Student: How does an antibody grip a site that mixes histidines, acids and arginines with only a few greasy side chains? The target is a glutaredoxin domain-containing protein from Actinomyces.

Target: MMGTHDHRTPWLDVYTLPSCPQCEQTLHHIDHIGARHRARPLADHPDAQALAAEHHVSSAPVVVAMSPVGLVAGVWGGHRPDLIRAHLEAFSDVPSVWDETEEAAS

Starting antibody Fv, numbered sequentially along each chain: VH: QVQLQESGPGLVAPSQSLSITCTVSGFSLTSYDVNWVRQPPGKGLEWLGMIAYNGGTYYNSALKSRLSISKDNSKSQVFLKMNSLHTDDTARYYCARDTKMVMAYWGQGTTVTVSS VL: DIVLTQSPASLSASVGETVTITCRASGNIYDELAWYQQKQGKSPQLLVYYADKLADGVPSRFSGSGSGTQYSLKINSLQPDDFGSYYCQHSFSFPYTFGGGTKLEIK

Predicted complex (target, then binder):
């Protein structure tokens, strides 16, 4: 059951390994692009391990992209900022790199 | 409005340390990353490092042993320190705000000359 | 580390011509590439981000393209104000790196 703020928003489940540079890069990117996400250790999640095997994912992090209604929309491995952007674009506009403060202030 | 301003020593002797301050306004250092970039005279741009919104730091591989980036969120200041200066470290030094992995806002830069 | 190789290192062209600058990455950077323009004595200015998105206020005669390891910046109908240096830069992974630059001279 989701609140009004979370209703109809996509998210990313990011399954990580210890000492994982690509995991760090992925979470850094997700934080800055503002995507809703959860970070979890891969070792504790047999369901994610099974999805990784099914999709032939061989590198960390294992990323499971979730639609707003909770369906798996994609599964990949490694740091893929292009796939992160594509998933978000399916449900929202391309992010602006400029602050919008001047329009809002006047 | 977003602004960044670098302030440094101008002239520094070899083997000494360089300290440059980037003072920011119009945004919070707890919300955005700041990059450091330098440019030797007549040469290209070289990424030096970044301090992330949460305090994490990342460095140019070749310079990592001589660099330190820190910040004071309450003073809106980011600090670059470089040890063991060589004449090759003569450059214009910039800070730039990272917005969604892109450097859209740059300071005007400050020139540092390393000379005897 | 990802190395970006820009070519050409320098380029002379006439007003009205179309020029293309290339940036080759040593590994796949998945469109995490930006282009900057630097006019003499000025700070770099963002032109293109995410390989093909034009920054606000940049004239539409500029365009970026490419994917994987091969990227390009195209300037249609070259204007006198376009002379200066151009740099590609990736933000795919740490450390970030810049290409070596392309100096564009008009005439």
């Amino acid at each position: 059951m989701m609140g009004t703020h979370d209703h109809r928003t996509p998210w990313l489940d990011v399954y990580t390994l210890p000492s994982c540079p690509q995991c760090e890069q992925t979470l850094h990117h997700i934080d800055h692009i503002g995507a809703r996400h959860r970070a979890r250790p891969l070792a504790d999640h047999p369901d994610a391990q099974a999805l990784a095997a099914e999709h032939h994912v061989s590198s960390a992090p294992v990323v499971v992209a979730m639609s707003p209604v909770g369906l798996v929309a994609g599964v990949w491995g490694g740091h893929r900022p292009d796939l992160i952007r594509a998933h978000l674009e399916a449900f929202s506009d391309v992010p602006s790199v400029w602050d919008e403060t001047e329009e809002a202030a006047s | 409005q977003v602004q960044l301003q670098e302030s440094g020593p101008g002239l520094v002797a070899p083997s000494q340390s360089l300290s440059i301050t980037c003072t920011v306004s119009g945004f919070s250092l707890t919300s955005y990353d700041v990059n450091w970039v330098r440019q030797p005279p007549g040469k290209g741009l070289e990424w030096l490092g970044m301090i992330a919104y949460n305090g994490g730091t990342y460095y140019n591989s070749a310079l990592k042993s001589r660099l330190s980036i820190s910040k004071d969120n309450s003073k809106s200041q980011v600090f670059l320190k470089m040890n063991s200066l060589h004449t090759d470290d003569t450059a214009r030094y910039y800070c730039a705000r990272d917005t969604k992995m892109v450097m859209a806002y740059w300071g005007q830069g400050t020139t540092v000359t390393v000379s005897s | 580390d990802i190395v970006l190789t820009q070519s050409p290192a320098s380029l002379s062209a006439s007003v009205g011509e179309t020029v293309t600058i290339t940036c080759r990455a040593s590994g796949n950077i998945y469109d995490e590439l930006a282009w900057y323009q630097q006019k003499q004595g000025k700070s770099p200015q963002l032109l293109v981000y995410y390989a093909d998105k034009l920054a606000d206020g940049v004239p539409s005669r500029f365009s970026g393209s490419g994917s994987g390891t091969q990227y390009s910046l195209k300037i249609n109908s070259l204007q006198p104000d376009d002379f200066g240096s151009y740099y590609c830069q990736h933000s795919f992974s740490f450390p970030y790196t810049f290409g070596g630059g392309t100096k564009l001279e008009i005439k």

Tutor: It must offset the cost of stripping water from polar groups. All structures and binding effects here are model predictions, and experiments might disagree. Each step alters the template, our best design so far.

Student: What follows from Y to S at heavy-chain position 105 with Y to F at light-chain position 50?

Tutor: Reduced predicted binding. Heavy-chain Y105 lies against target W98 and hydrogen-bonds to D99's backbone, while light-chain Y50 rests on target R85. The variant has no reliable pose, so neither swap can be singled out.

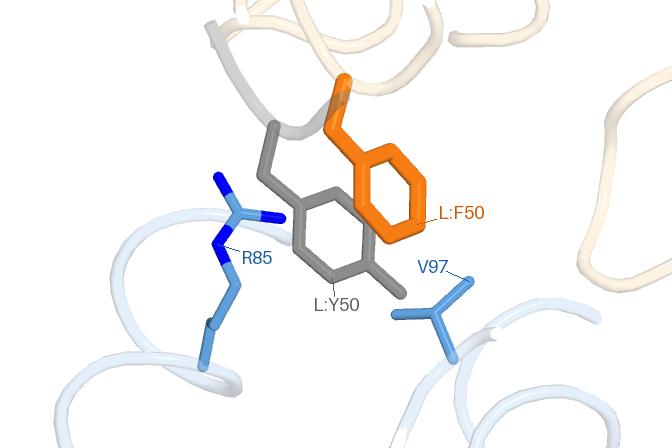
Light-chain Y to F at position 50 near target R85 and V97, with the old side chain gray, the new orange and the target blue. The close-ups each come from a single predicted structure, whose polar contacts are dashed; some don't hold up in repeat predictions, and the text doesn't count them.

Student: Does D to N at heavy-chain position 33 make a better or worse binder?

Tutor: A worse one, the model predicts. This CDR-H1 aspartate hydrogen-bonds to target H32. The variant's placement is uncertain, but a charged acceptor may suit that histidine better than an amide.

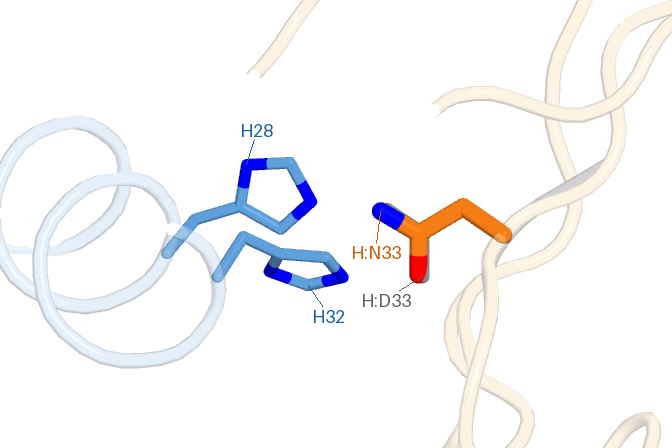
Heavy-chain D to N at position 33, overlaid on the earlier pose near target H28 and H32.

Student: Are light-chain E to M at position 32 and F to Y at 92 an improvement?

Tutor: Yes, a predicted improvement, and both enter the template. Methionine gives up a salt bridge to target R85 but packs against H29 as well as P81, and light-chain D31 takes over the bridge. Tyrosine keeps the ring contacts with target H79 and P81, adding a hydrogen bond to H79's backbone. Either swap could be responsible.

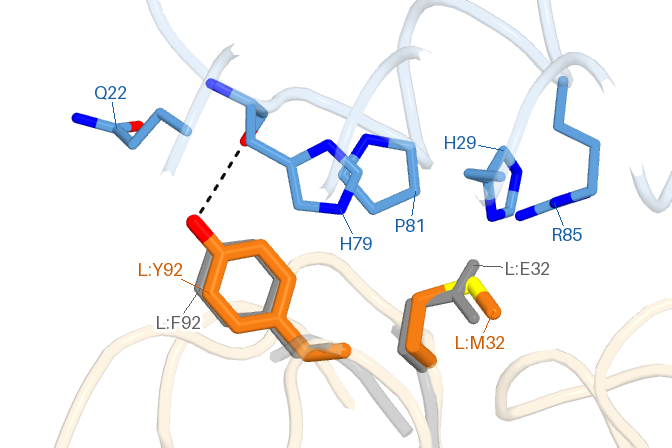
Light-chain E to M at position 32 and F to Y at 92, near target H29, H79, P81 and R85.

Student: Predict the outcome of heavy-chain M to F at position 101, with light-chain K to R at 53 and S to N at 93.

Tutor: Complex formation is predicted to be favoured, so all three stay. Phenylalanine meets the same target histidines, H28, H29 and H32, perhaps fitting their flat rings better. Arginine remains near the like-charged target R85 but gains a salt bridge to E89. Asparagine, like serine, touches target Q25. Light-chain D31's bridge is lost.

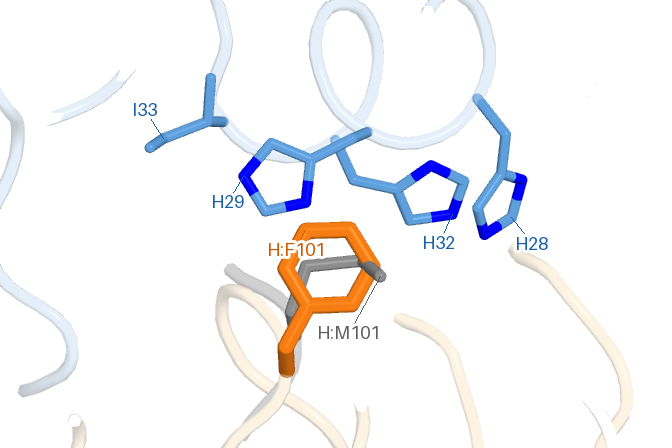
Heavy-chain M to F at position 101, near target H28, H29, H32 and I33.

Student: How does Y to S at light-chain position 49 change affinity?

Tutor: The model leaves it about unchanged, and the template stands. This framework position loses its contact with target V97 and the pose shifts, suggesting the contact is dispensable.

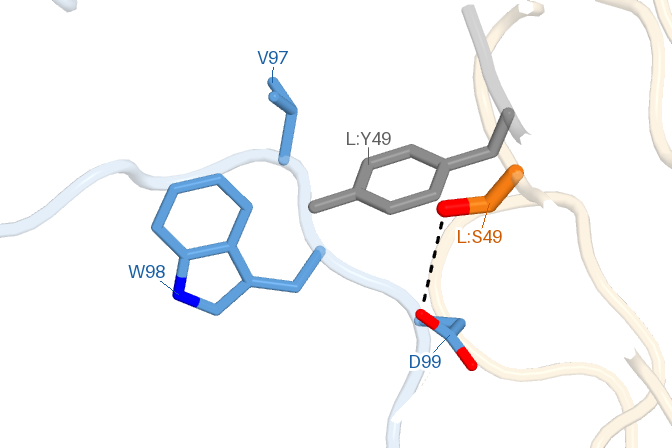
Light-chain Y to S at position 49, near target V97 and W98.

Student: After T to H at heavy-chain position 99, how well does it bind?

Tutor: Better than before, by prediction, so histidine is kept. Threonine only packs against target V97. Histidine also hydrogen-bonds to that residue's backbone and reaches D99, plausibly outweighing a lost contact between heavy-chain Y53 and target D31.

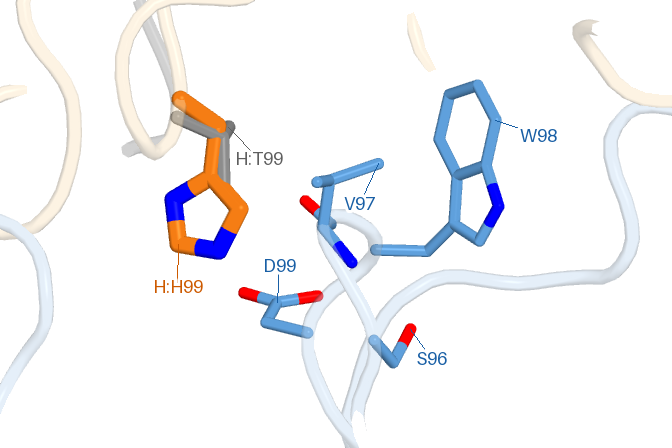
Heavy-chain T to H at position 99, near target V97 and D99.

Student: What comes of heavy-chain D to N at position 33, Y to S at 53 and K to L at 100?

Tutor: Sharply reduced predicted binding. Asparagine keeps the bond to target H32, but serine loses tyrosine's bond to D31 and its packing on H32. Leucine holds target I33, drops V97 and gains a backbone bond to H32. The missing tyrosine may compound the asparagine's earlier cost.

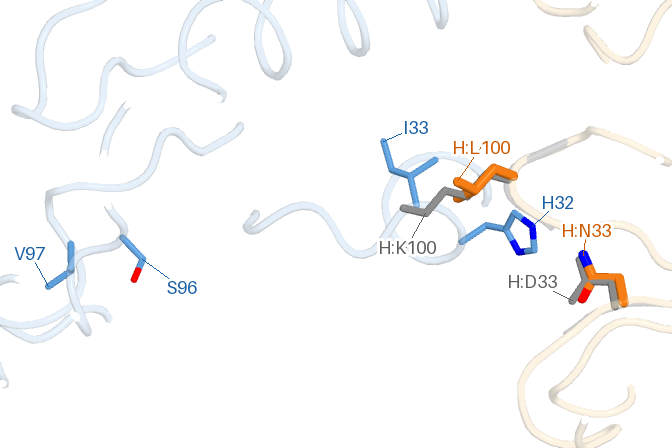
Heavy-chain D to N at position 33 and K to L at 100, near target H32, I33 and V97.

Student: Better or worse with heavy-chain Y to K at position 53 and light-chain F to Y at 94?

Tutor: A far worse binder is expected. Lysine loses the bond to target D31 and only grazes H32, so positive charge seems no substitute for tyrosine. The new light-chain ring still meets target H28, though heavy-chain Y58 no longer does.

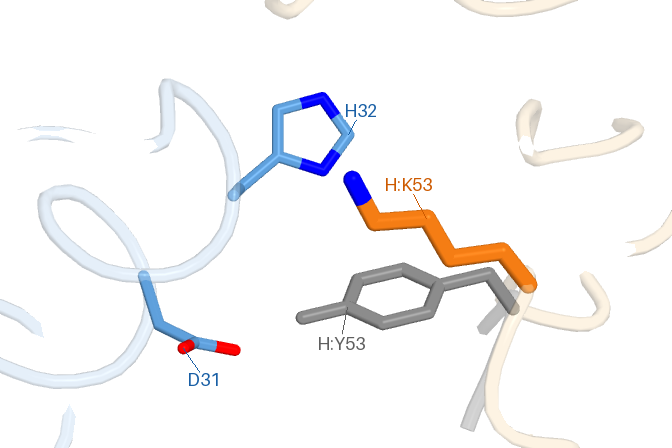
Heavy-chain Y to K at position 53, near target D31 and H32.

Student: Do heavy-chain R to I at position 97 and Y to S at 105, with light-chain Y to F at 30, improve things?

Tutor: No, they are a predicted setback. Light-chain F30 preserves the packing on target R80, P81 and D82. The replaced heavy-chain residues make little contact, yet the pose moves and packing on target V97 and W98 is lost elsewhere. They may support CDR-H3's shape.

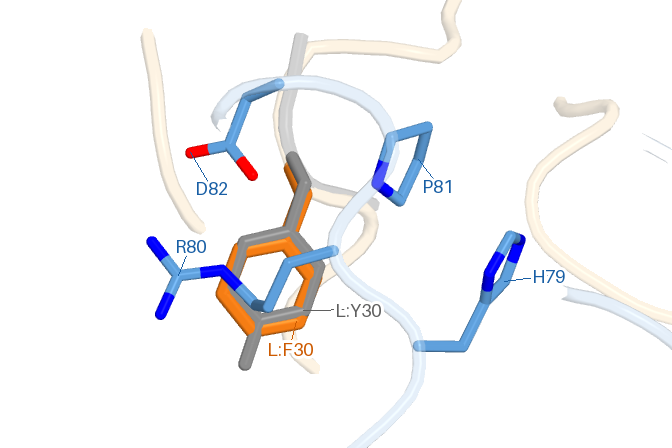
Light-chain Y to F at position 30, near target R80, P81 and D82.

Student: What happens to the complex with heavy-chain A to P at position 104, plus light-chain Y to K at 30 and Y to W at 92?

Tutor: Its formation is predicted to be strongly disfavoured, with no dependable pose. The alanine touches target W98, and both tyrosines pack around P81. Proline could distort the loop, lysine could repel target R80, and tryptophan lacks the hydroxyl.

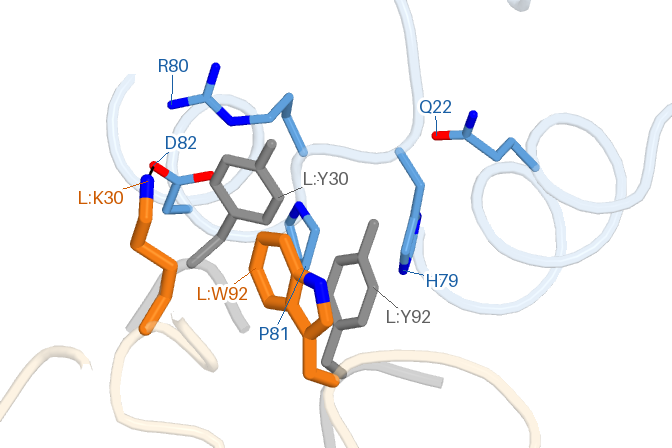
Light-chain Y to K at position 30 and Y to W at 92, near target H79, R80 and P81.

Student: How do heavy-chain F to Y at position 101 and light-chain Y to F at 49 affect affinity?

Tutor: They are expected to lower it greatly. Heavy-chain Y101 gains hydrogen bonds to target H28 and H29's backbone but stops packing on H32 and I33. Light-chain F49 keeps target V97 and loses W98. Since serine is tolerated at 49, the hydroxyl at 101 is the likelier cause.

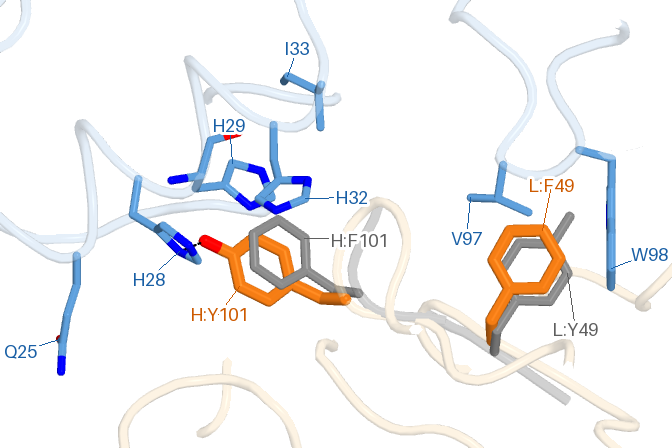
Heavy-chain F to Y at position 101 and light-chain Y to F at 49, near target H28, H29, H32 and V97.

Student: How does it bind after heavy-chain A to T at position 52 and G to K at 56, with light-chain Y to Q at 50?

Tutor: Better, in the model, and all three join the template. Threonine brushes target H28 instead of H32, lysine finds no steady partner, and glutamine keeps R85 but releases V97. The gain may come from a shifted pose, where heavy-chain Y58 hydrogen-bonds to target E24 and heavy-chain Y53 again packs on D31.

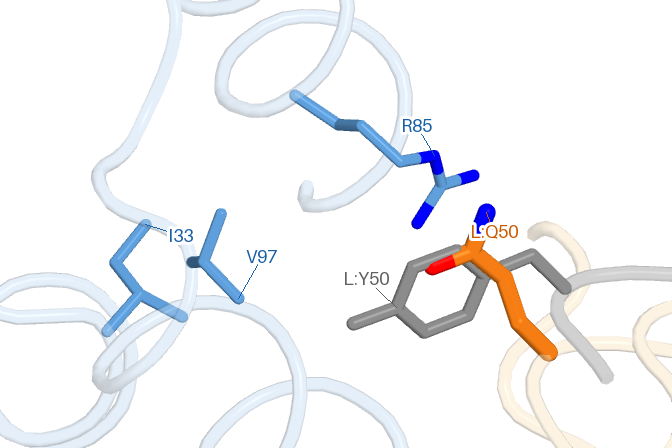
Light-chain Y to Q at position 50, near target R85 and V97.

Student: What results from heavy-chain R to G at position 97 and light-chain Y to F at 96?

Tutor: Greatly reduced predicted binding, with a shifted pose. Only faint contacts vanish, arginine's with target E102 and S106 and tyrosine's with H28, which hardly explains the drop.

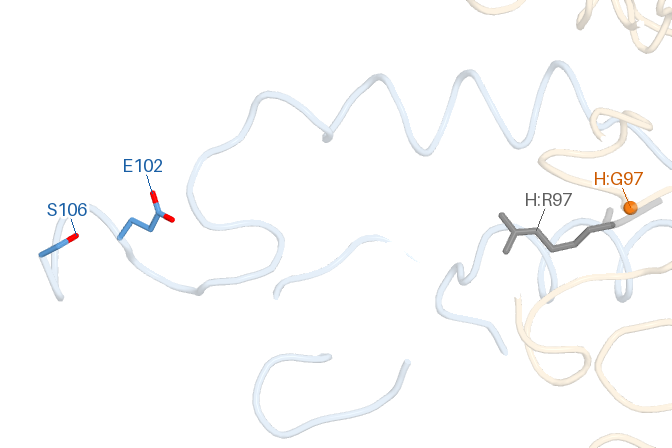
Heavy-chain R to G at position 97, near target E102 and S106.

Student: Better or worse with light-chain D to S at position 31, Y to H at 92 and Y to L at 96?

Tutor: Much worse, by prediction, and no pose is trustworthy. Serine cannot form the template's restored salt bridge to target R85, histidine lacks the hydroxyl that seems to bond H79's backbone, and leucine replaces a ring skimming H28.

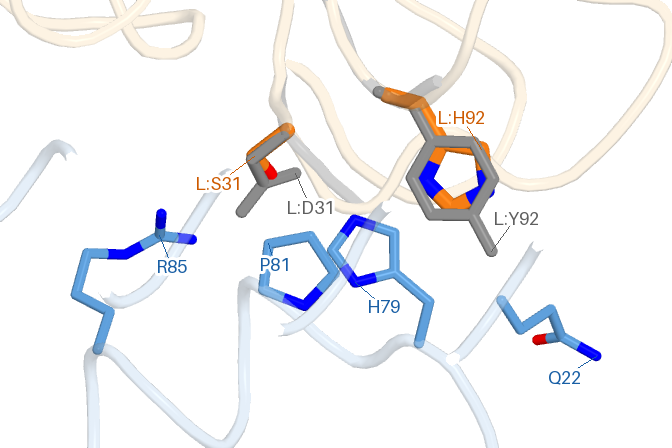
Light-chain D to S at position 31 and Y to H at 92, overlaid on the earlier pose near target H79 and R85.

Student: Is heavy-chain Y to N at position 58, with light-chain M to F at 32 and D to W at 56, an improvement?

Tutor: No, a large predicted decline. Asparagine loses the bond to target E24, phenylalanine retains H29 and P81, and tryptophan trades a graze of T101 for S106. The pose moves, gaining backbone bonds to target H29 but breaking the R85 bridge, apparently a poor exchange.

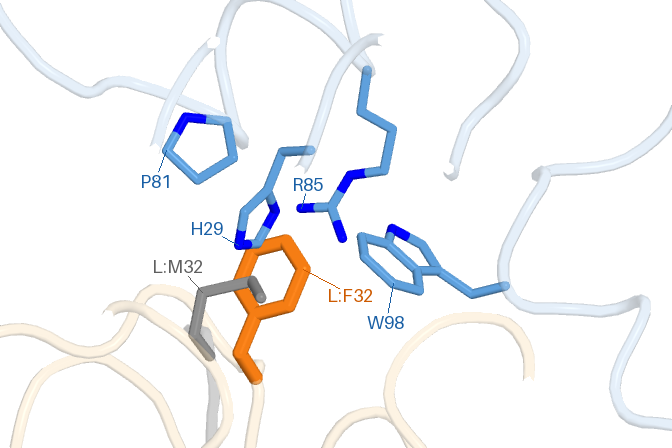
Light-chain M to F at position 32, near target H29, P81 and R85.

Student: Predict the outcome of heavy-chain R to Y at position 97 and F to L at 101, with light-chain Y to H at 92.

Tutor: Complex formation is predicted to be heavily disfavoured, and the pose shifts. Tyrosine finds no steady partner, leucine keeps target H29 and H32 but misses I33, and histidine loses one hydrogen bond to H79. New contacts with target W98 and E89 seem not to compensate.

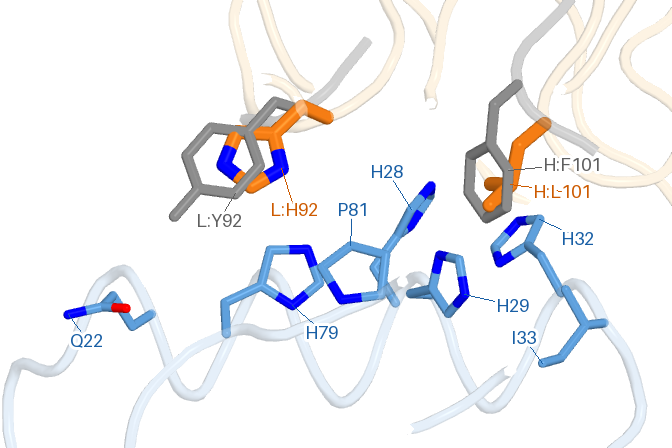
Heavy-chain F to L at position 101 and light-chain Y to H at 92, near target H32, I33 and H79.

Student: Which design is best overall, and what does this target want?

Tutor: The template from step twelve, predicted to bind far better than the start: VH: QVQLQESGPGLVAPSQSLSITCTVSGFSLTSYDVNWVRQPPGKGLEWLGMITYNGKTYYNSALKSRLSISKDNSKSQVFLKMNSLHTDDTARYYCARDHKFVMAYWGQGTTVTVSS VL: DIVLTQSPASLSASVGETVTITCRASGNIYDMLAWYQQKQGKSPQLLVYQADRLADGVPSRFSGSGSGTQYSLKINSLQPDDFGSYYCQHSYNFPYTFGGGTKLEIK

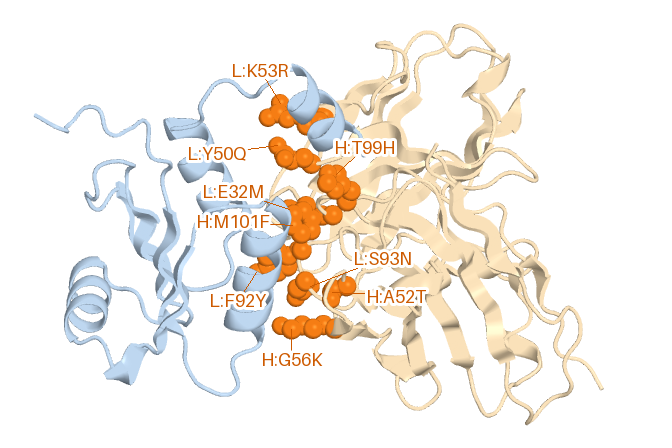
The final complex, with the target pale blue, the binder pale orange and changed side chains as orange spheres.

Along the target's histidine-rich helix, the predictions favor heavy-chain F101 as a nonpolar ring against H29, H32 and I33, heavy-chain D33 as an acid for H32, and heavy-chain Y53 and Y58 as hydrogen-bond donors to D31 and E24. Around target H79 to R85, they favor light-chain Y30 and M32 for packing, Y92 for backbone bonding and D31 for a salt bridge. Histidine is preferred to threonine at heavy-chain 99, though its contacts vary with the pose.

They argue against neutralising heavy-chain D33 and, less certainly because those swaps come in groups, against adding a hydroxyl at heavy-chain 101, removing the hydrogen-bonding tyrosines, or replacing heavy-chain R97 despite its sparse contacts.